# Fitting a helical minibinder to immunity protein 51

A binder for this site had to cover aromatic and aliphatic side chains while accommodating the charges and backbone groups among them, since a polar group buried without a partner is costly. The target was immunity protein 51 of a polymorphic toxin system from Pseudomonadota, possibly a single domain of it, and the binder was a 69-residue miniprotein. All structures and effects on binding below were computed predictions, not measurements.

Target sequence: MKIIMHRGGHVVDIYAVYWVGGNTYFYGLHEGNGGLSAYKLGDGIDIIDSDLSGNFVYFNQGVFYKPLIEERLLDDLLEYDETAYKRFLEILKAEGRIDPDFC

Starting binder: MEEWLREKEKQIFAAKTMEELFDLEEQVEAMYAYWLENAPEFDPAIDDGFQYDLSEIHIKMLRIFERQN

Computed backbone of the complex, before any changes:
């Protein structure tokens, strides 16, 4: 799943979708070296690829990239843990989701 | 504006409930819309500050969300 930010034209690869208070939110990896961030669906964002098939699971009221849950990476990533971030990137590279030379 | 954003960052850090985060989100979104409409020019540093504050709110929402039953 991918979104594009209107201001700047940045593409973000989405690894979690969650619903809070009737709003849709995304957690994703910025195509630059901006790291992981969270975004609210609204004006200024377009969904350019809505495919969540493959290595995603439903968890509570959200859809999560399976390693975030199974390897317990999500809590550490949300606390900006550098070791968890490096592990997350290793998994993405091994699955061919990002360039082997990324970061 | 940078002082306003820095003060919101402190409030976001101190927030403990989803209700507080919804209120902060609304405040930051409203100020951003006002700034975009009224600023004489687009300043990327100020825009980055708004995006940072919003991202921190949304990340903290996710932390609370994942910890719910």
């Amino acid at each position: 799943m991918k979104i594009i930010m209107h201001r700047g034209g940045h593409v973000v690869d989405i690894y979690a979708v969650y619903w809070v208070g009737g709003n849709t939110y995304f957690y994703g990896l910025h195509e630059g070296n901006g790291g992981l961030s969270a975004y609210k669906l609204g004006d200024g964002i377009d969904i350019i690829d809505s495919d969540l098939s493959g290595n995603f699971v439903y968890f509570n009221q959200g859809v999560f990239y399976k390693p975030l849950i199974e390897e317990r990476l999500l809590d550490d990533l949300l606390e900006y843990d550098e070791t968890a971030y490096k592990r997350f990137l290793e998994i993405l590279k091994a699955e061919g989701r990002i360039d082997p030379d990324f970061c | 504006m940078e002082e306003w954003l820095r003060e919101k960052e402190k409030q976001i850090f101190a927030a403990k409930t989803m209700e507080e985060l919804f209120d902060l989100e609304e405040q930051v979104e409203a100020m951003y819309a006002y700034w975009l409409e009224n600023a004489p020019e687009f300043d990327p540093a100020i825009d980055d500050g708004f995006q940072y504050d919003l991202s921190e709110i949304h990340i903290k929402m996710l932390r609370i969300f994942e910890r719910q039953n």

The binder's third helix lay across the target's strand residues Tyr18, Tyr25 and Phe64 and reached its helical Leu74, Leu78 and Glu79. The binder's second helix met target Val20 and Lys40. Each trial made one substitution in the working design, the best one so far.

## Trial 1. Arginine in place of His58

The predicted effect of arginine in place of binder His58 was favorable, and it entered the working design. Both residues, in the third helix, lay against target Tyr25, Ala38, Tyr39 and Lys40 and hydrogen-bonded through their backbone to Tyr18. Arginine gave up histidine's bond to the Ala38 backbone and put a positive charge near Lys40, so its own contacts did not explain the gain. Small shifts nearby may have contributed, as binder Glu56 settled against target Tyr80 and binder Ile59 against target Tyr27.

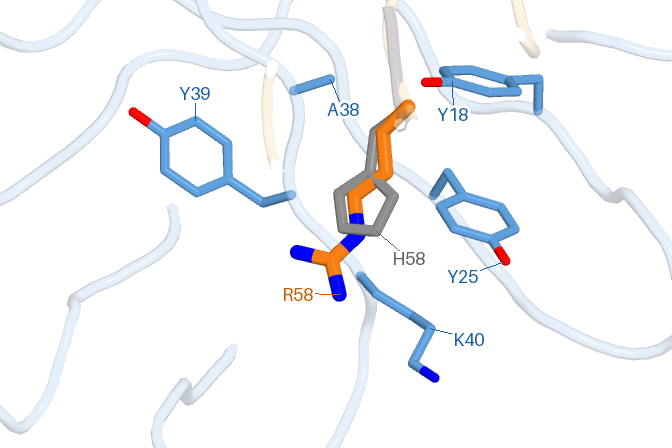
Arginine (orange) in place of binder His58 (gray), with target Tyr18, Tyr25, Ala38, Tyr39 and Lys40 in blue. Dashes in these pictures mark polar contacts in a single prediction; only those that persist from model to model count as bonds in the text.

## Trial 2. Histidine in place of Asn69

With histidine in place of Asn69, the binder was predicted to grip the target about as well as before, and asparagine stayed. Either side chain at this last binder position touched Asn60 in a target loop, suggesting little preference between them.

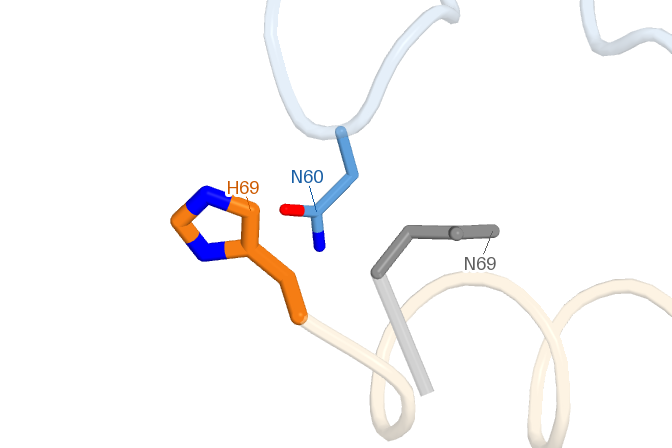
Histidine in place of binder Asn69, beside target Asn60.

## Trial 3. Asparagine in place of Phe42

Asparagine in place of binder Phe42 was affinity-neutral in the model and was not kept. In this binder loop, a ring resting against target Arg7 gave way to an amide hydrogen-bonded to it. Arginine accommodates both kinds of partner, so the exchange may have been even.

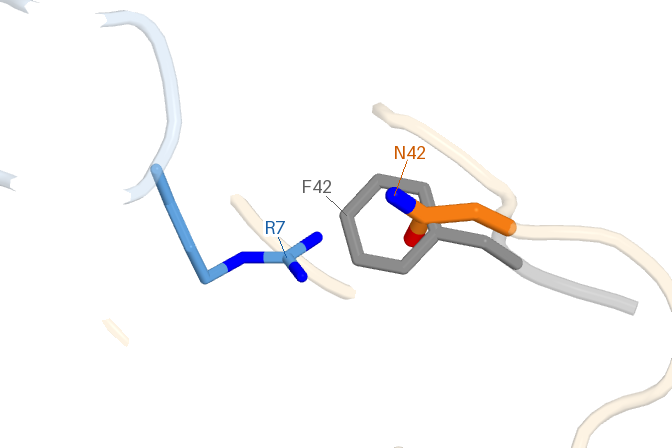
Asparagine in place of binder Phe42, beside target Arg7.

## Trial 4. Glutamine in place of Phe65

Glutamine in place of binder Phe65 was a predicted gain for binding and joined Arg58 in the working design. Late in the third helix, phenylalanine had touched target Tyr18, Val20, Asn60 and Gln61. Glutamine retained only Gln61 of these but formed a hydrogen bond to the backbone of target Trp19. Next door, binder Glu66 gained contact with target Phe59 and a hydrogen bond to Asn60, and no longer sat near the like charge of Asp75. The amide plausibly satisfied a backbone group that the ring could not, while letting its neighbor settle better.

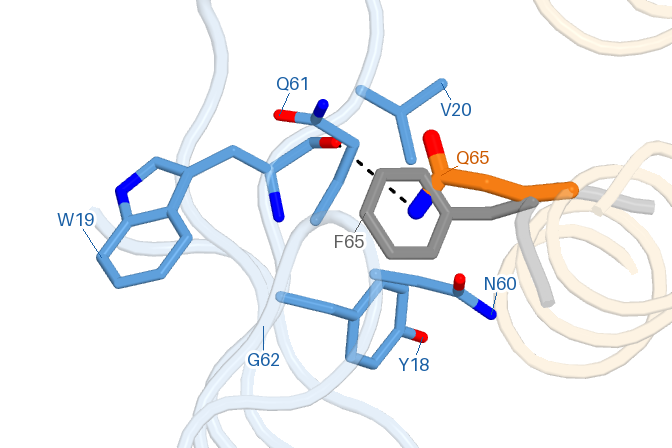
Glutamine in place of binder Phe65, with target Tyr18, Trp19, Val20, Asn60 and Gln61.

## Trial 5. Tyrosine in place of Met61

Compared with the working design, tyrosine in place of binder Met61 gave equivalent predicted binding, so methionine remained. The ring kept this third-helix position's contact with target Tyr25 and also reached Val20. Losses elsewhere, including binder Ile59's contact with target Leu78, may have offset the extra coverage.

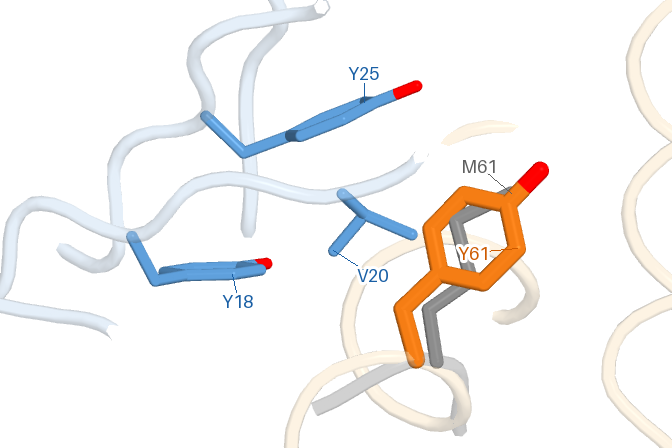
Tyrosine in place of binder Met61, with target Tyr18, Val20 and Tyr25.

## Trial 6. Glutamate in place of Pro40

The computed effect of glutamate in place of binder Pro40 was essentially nil, and proline was retained. Neither residue at this loop position made lasting contact with the target, which probably left the new charge with little to act on.

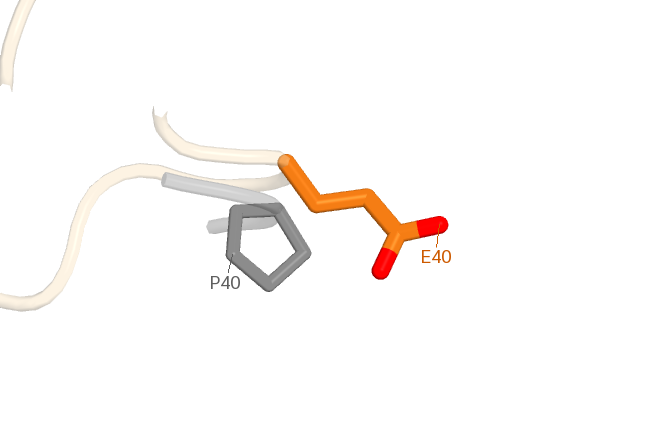
Glutamate in place of binder Pro40, with no target residue near enough to draw.

## Trial 7. Asparagine in place of Arg63

With asparagine in place of Arg63, the binder's modelled grip was about the same, and arginine stayed. From the third helix, arginine had formed a salt bridge with target Glu79 and a hydrogen bond to the Leu78 backbone. Asparagine still touched Leu78 and hydrogen-bonded to Glu79, so a neutral donor apparently sufficed, even though binder Glu56 lost hold of target Tyr80.

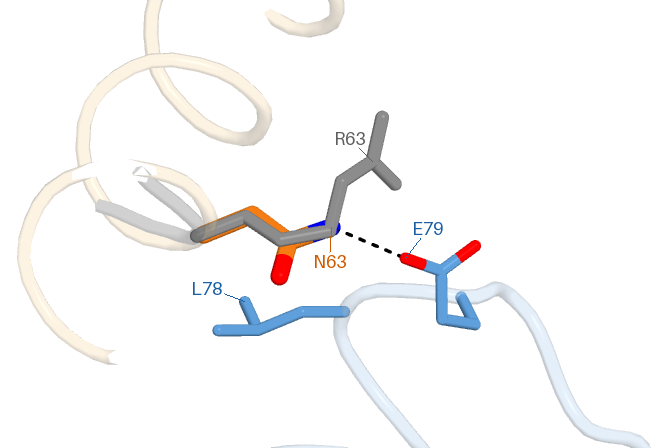
Asparagine in place of binder Arg63, with target Leu78 and Glu79.

## Trial 8. Tyrosine in place of Leu36

Tyrosine in place of binder Leu36 left the expected affinity about unchanged and was not adopted. Both side chains reached from the second helix to rest against target Arg7, and the ring found no additional partner.

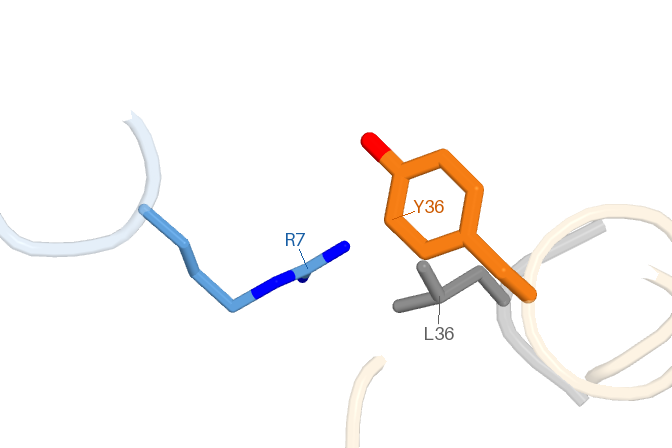
Tyrosine in place of binder Leu36, beside target Arg7.

## Trial 9. Lysine in place of Leu62

Lysine in place of binder Leu62 was a large predicted loss for binding and was discarded. Leucine had reached from the third helix into a hydrophobic pocket formed by target Tyr18, Phe64 and Leu78. The variant could not be placed reliably on the target, so its contacts were unknown. The likely cause was the cost of stripping water from a charged amine and burying it among nonpolar side chains.

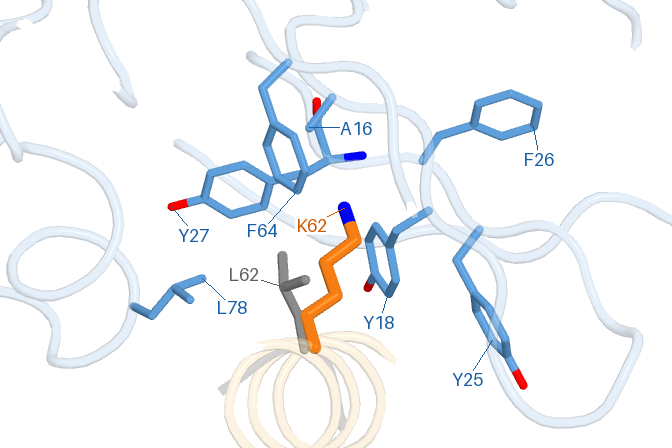
Lysine in place of binder Leu62, laid onto the earlier design's pose, with target Tyr18, Tyr27, Phe64 and Leu78 among the residues drawn.

## Trial 10. Histidine in place of Glu66

Histidine in place of binder Glu66 produced computed binding comparable to that of the working design, which kept glutamate. Both residues touched target Phe59 and Leu74 from the third helix. Histidine hydrogen-bonded to target Asp75 instead of Asn60, apparently trading one polar partner for another of similar worth.

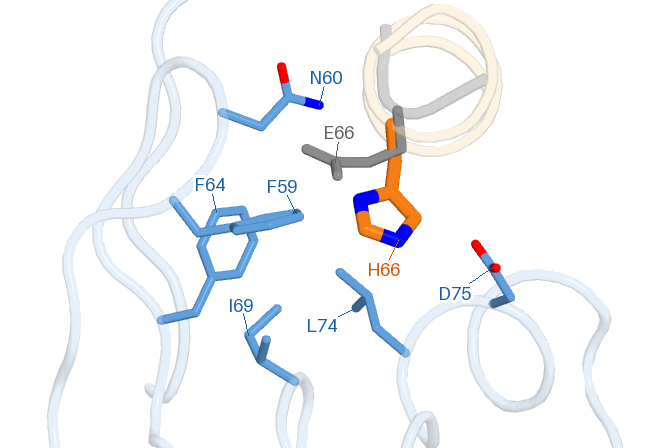
Histidine in place of binder Glu66, with target Phe59, Asn60, Leu74 and Asp75.

## Trial 11. Isoleucine in place of Met61

Isoleucine in place of binder Met61 had no clear effect on predicted binding and was set aside. Like tyrosine, it added target Val20 to the Tyr25 contact, while binder Gln65 slipped away from target Gln61. The position seemed to accept quite different hydrophobic shapes.

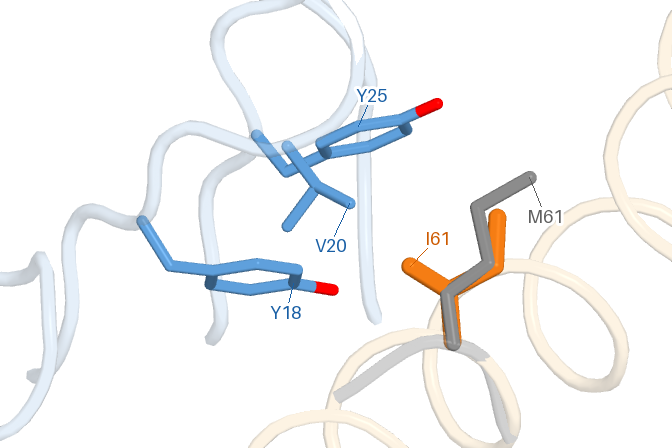
Isoleucine in place of binder Met61, with target Tyr18, Val20 and Tyr25.

## Trial 12. Phenylalanine in place of Leu62

With phenylalanine in place of Leu62, the binder was predicted to hold the target less well, and leucine stayed. The ring retained target Tyr18, Phe64 and Leu78 and added Leu74. However, binder Ile59 lost target Tyr27 and Tyr80, and binder Glu66 came near the like charge of target Asp75. Despite a new salt bridge from binder Arg63 to that aspartate, the bulkier ring seemed to seat the helix less well.

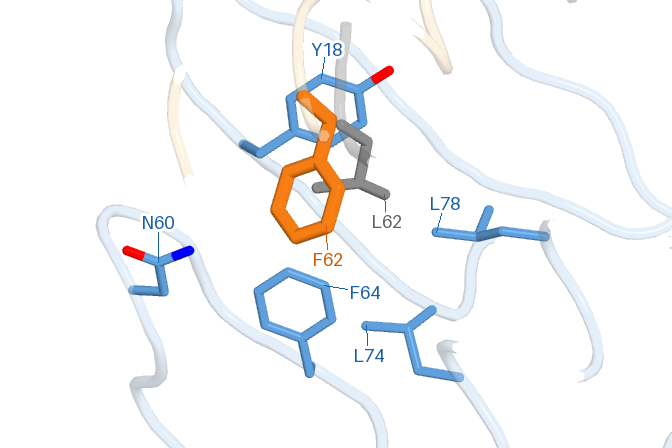
Phenylalanine in place of binder Leu62, with target Tyr18, Phe64, Leu74 and Leu78.

## Trial 13. Leucine in place of Met18

Leucine in place of binder Met18 was a neutral change for modelled affinity and was not carried forward. Both residues touched target Val20 from the second helix, as might be expected of similarly sized nonpolar side chains.

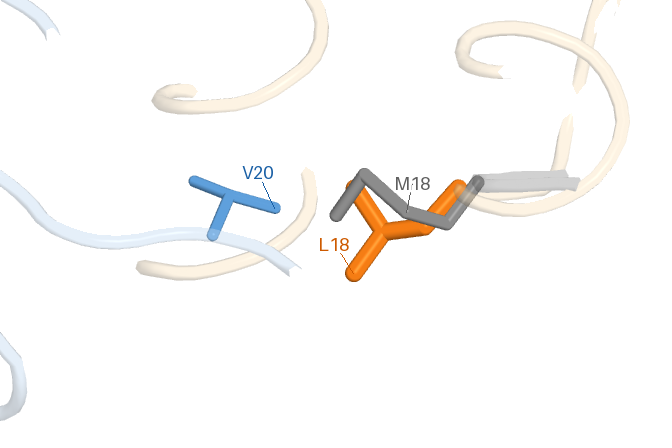
Leucine in place of binder Met18, beside target Val20.

## Trial 14. Glutamine in place of Arg58

Glutamine in place of binder Arg58 was predicted to be binding-neutral, so arginine remained. Glutamine preserved the backbone hydrogen bond to target Tyr18 and the contact with Tyr25, but lost Ala38, Tyr39 and Lys40, while binder Ile59 picked up target Ser37. This suggested that neither arginine's charge nor its full reach was essential.

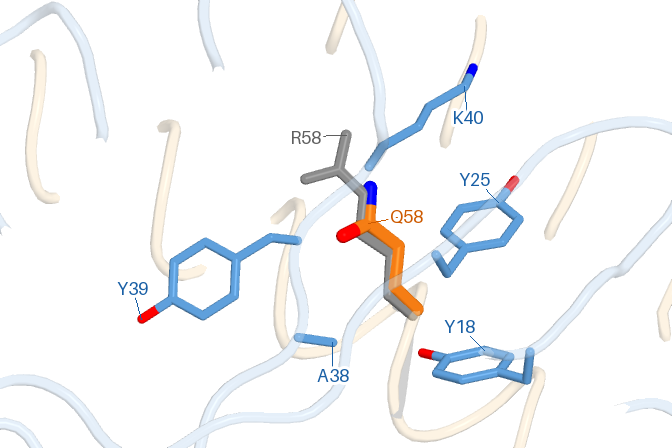
Glutamine in place of binder Arg58, with target Tyr18, Tyr25, Ala38, Tyr39 and Lys40.

## Trial 15. Threonine in place of Leu36

Threonine in place of binder Leu36 matched the working design in expected binding and was not kept. The shorter side chain lost touch with target Arg7, implying that this contact contributed little.

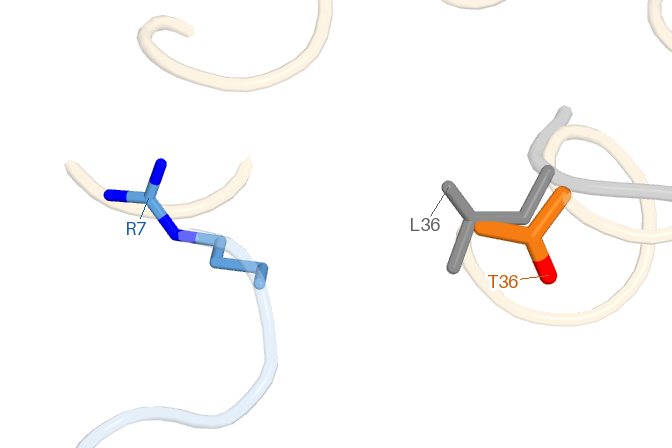
Threonine in place of binder Leu36, shown with target Arg7.

## Trial 16. Aspartate in place of Phe42

The predicted effect of aspartate in place of binder Phe42 was negligible, and phenylalanine stayed. A salt bridge to target Arg7 replaced the ring's contact, while binder Glu56 and Glu66 eased away from target Tyr80 and Asn60, respectively. Competition from water may have limited the value of the new ion pair.

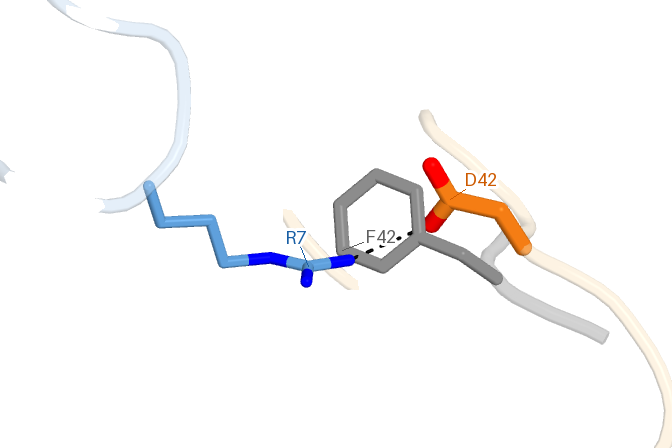
Aspartate in place of binder Phe42, beside target Arg7.

## The final design

The best design carried arginine in place of His58 and glutamine in place of Phe65. It was predicted to bind far better than the starting binder, with a confidently modelled interface.

Final binder: MEEWLREKEKQIFAAKTMEELFDLEEQVEAMYAYWLENAPEFDPAIDDGFQYDLSEIRIKMLRIQERQN

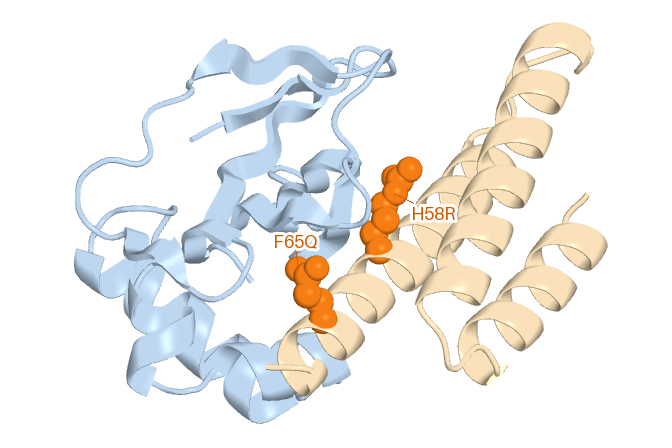
The final complex, with the target pale blue, the binder pale orange and the substituted side chains as orange spheres.

## What the target wanted

The predictions favored an interface centered on the binder's third helix, with a medium-sized aliphatic side chain at position 62 in the pocket of target Tyr18, Phe64 and Leu78. They argued against extra aromatic bulk there, and strongly against lysine's charge. At binder position 65 they preferred glutamine, able to hydrogen-bond to the target's Trp19 backbone, over phenylalanine. At binder position 58, against target Tyr25, arginine outperformed histidine and glutamine served about as well as arginine.

Binder position 61 accepted varied hydrophobic residues, and positions 63 and 66 accepted alternative hydrogen-bonding side chains. The salt bridges from binder Glu25 and Glu29 to target Lys40, and from binder Arg67 to target Glu79, appeared in both the starting and final designs but were never tested. The substitutions tried at binder positions 18, 40 and 69, and at 36 and 42 around target Arg7, offered no predicted advantage.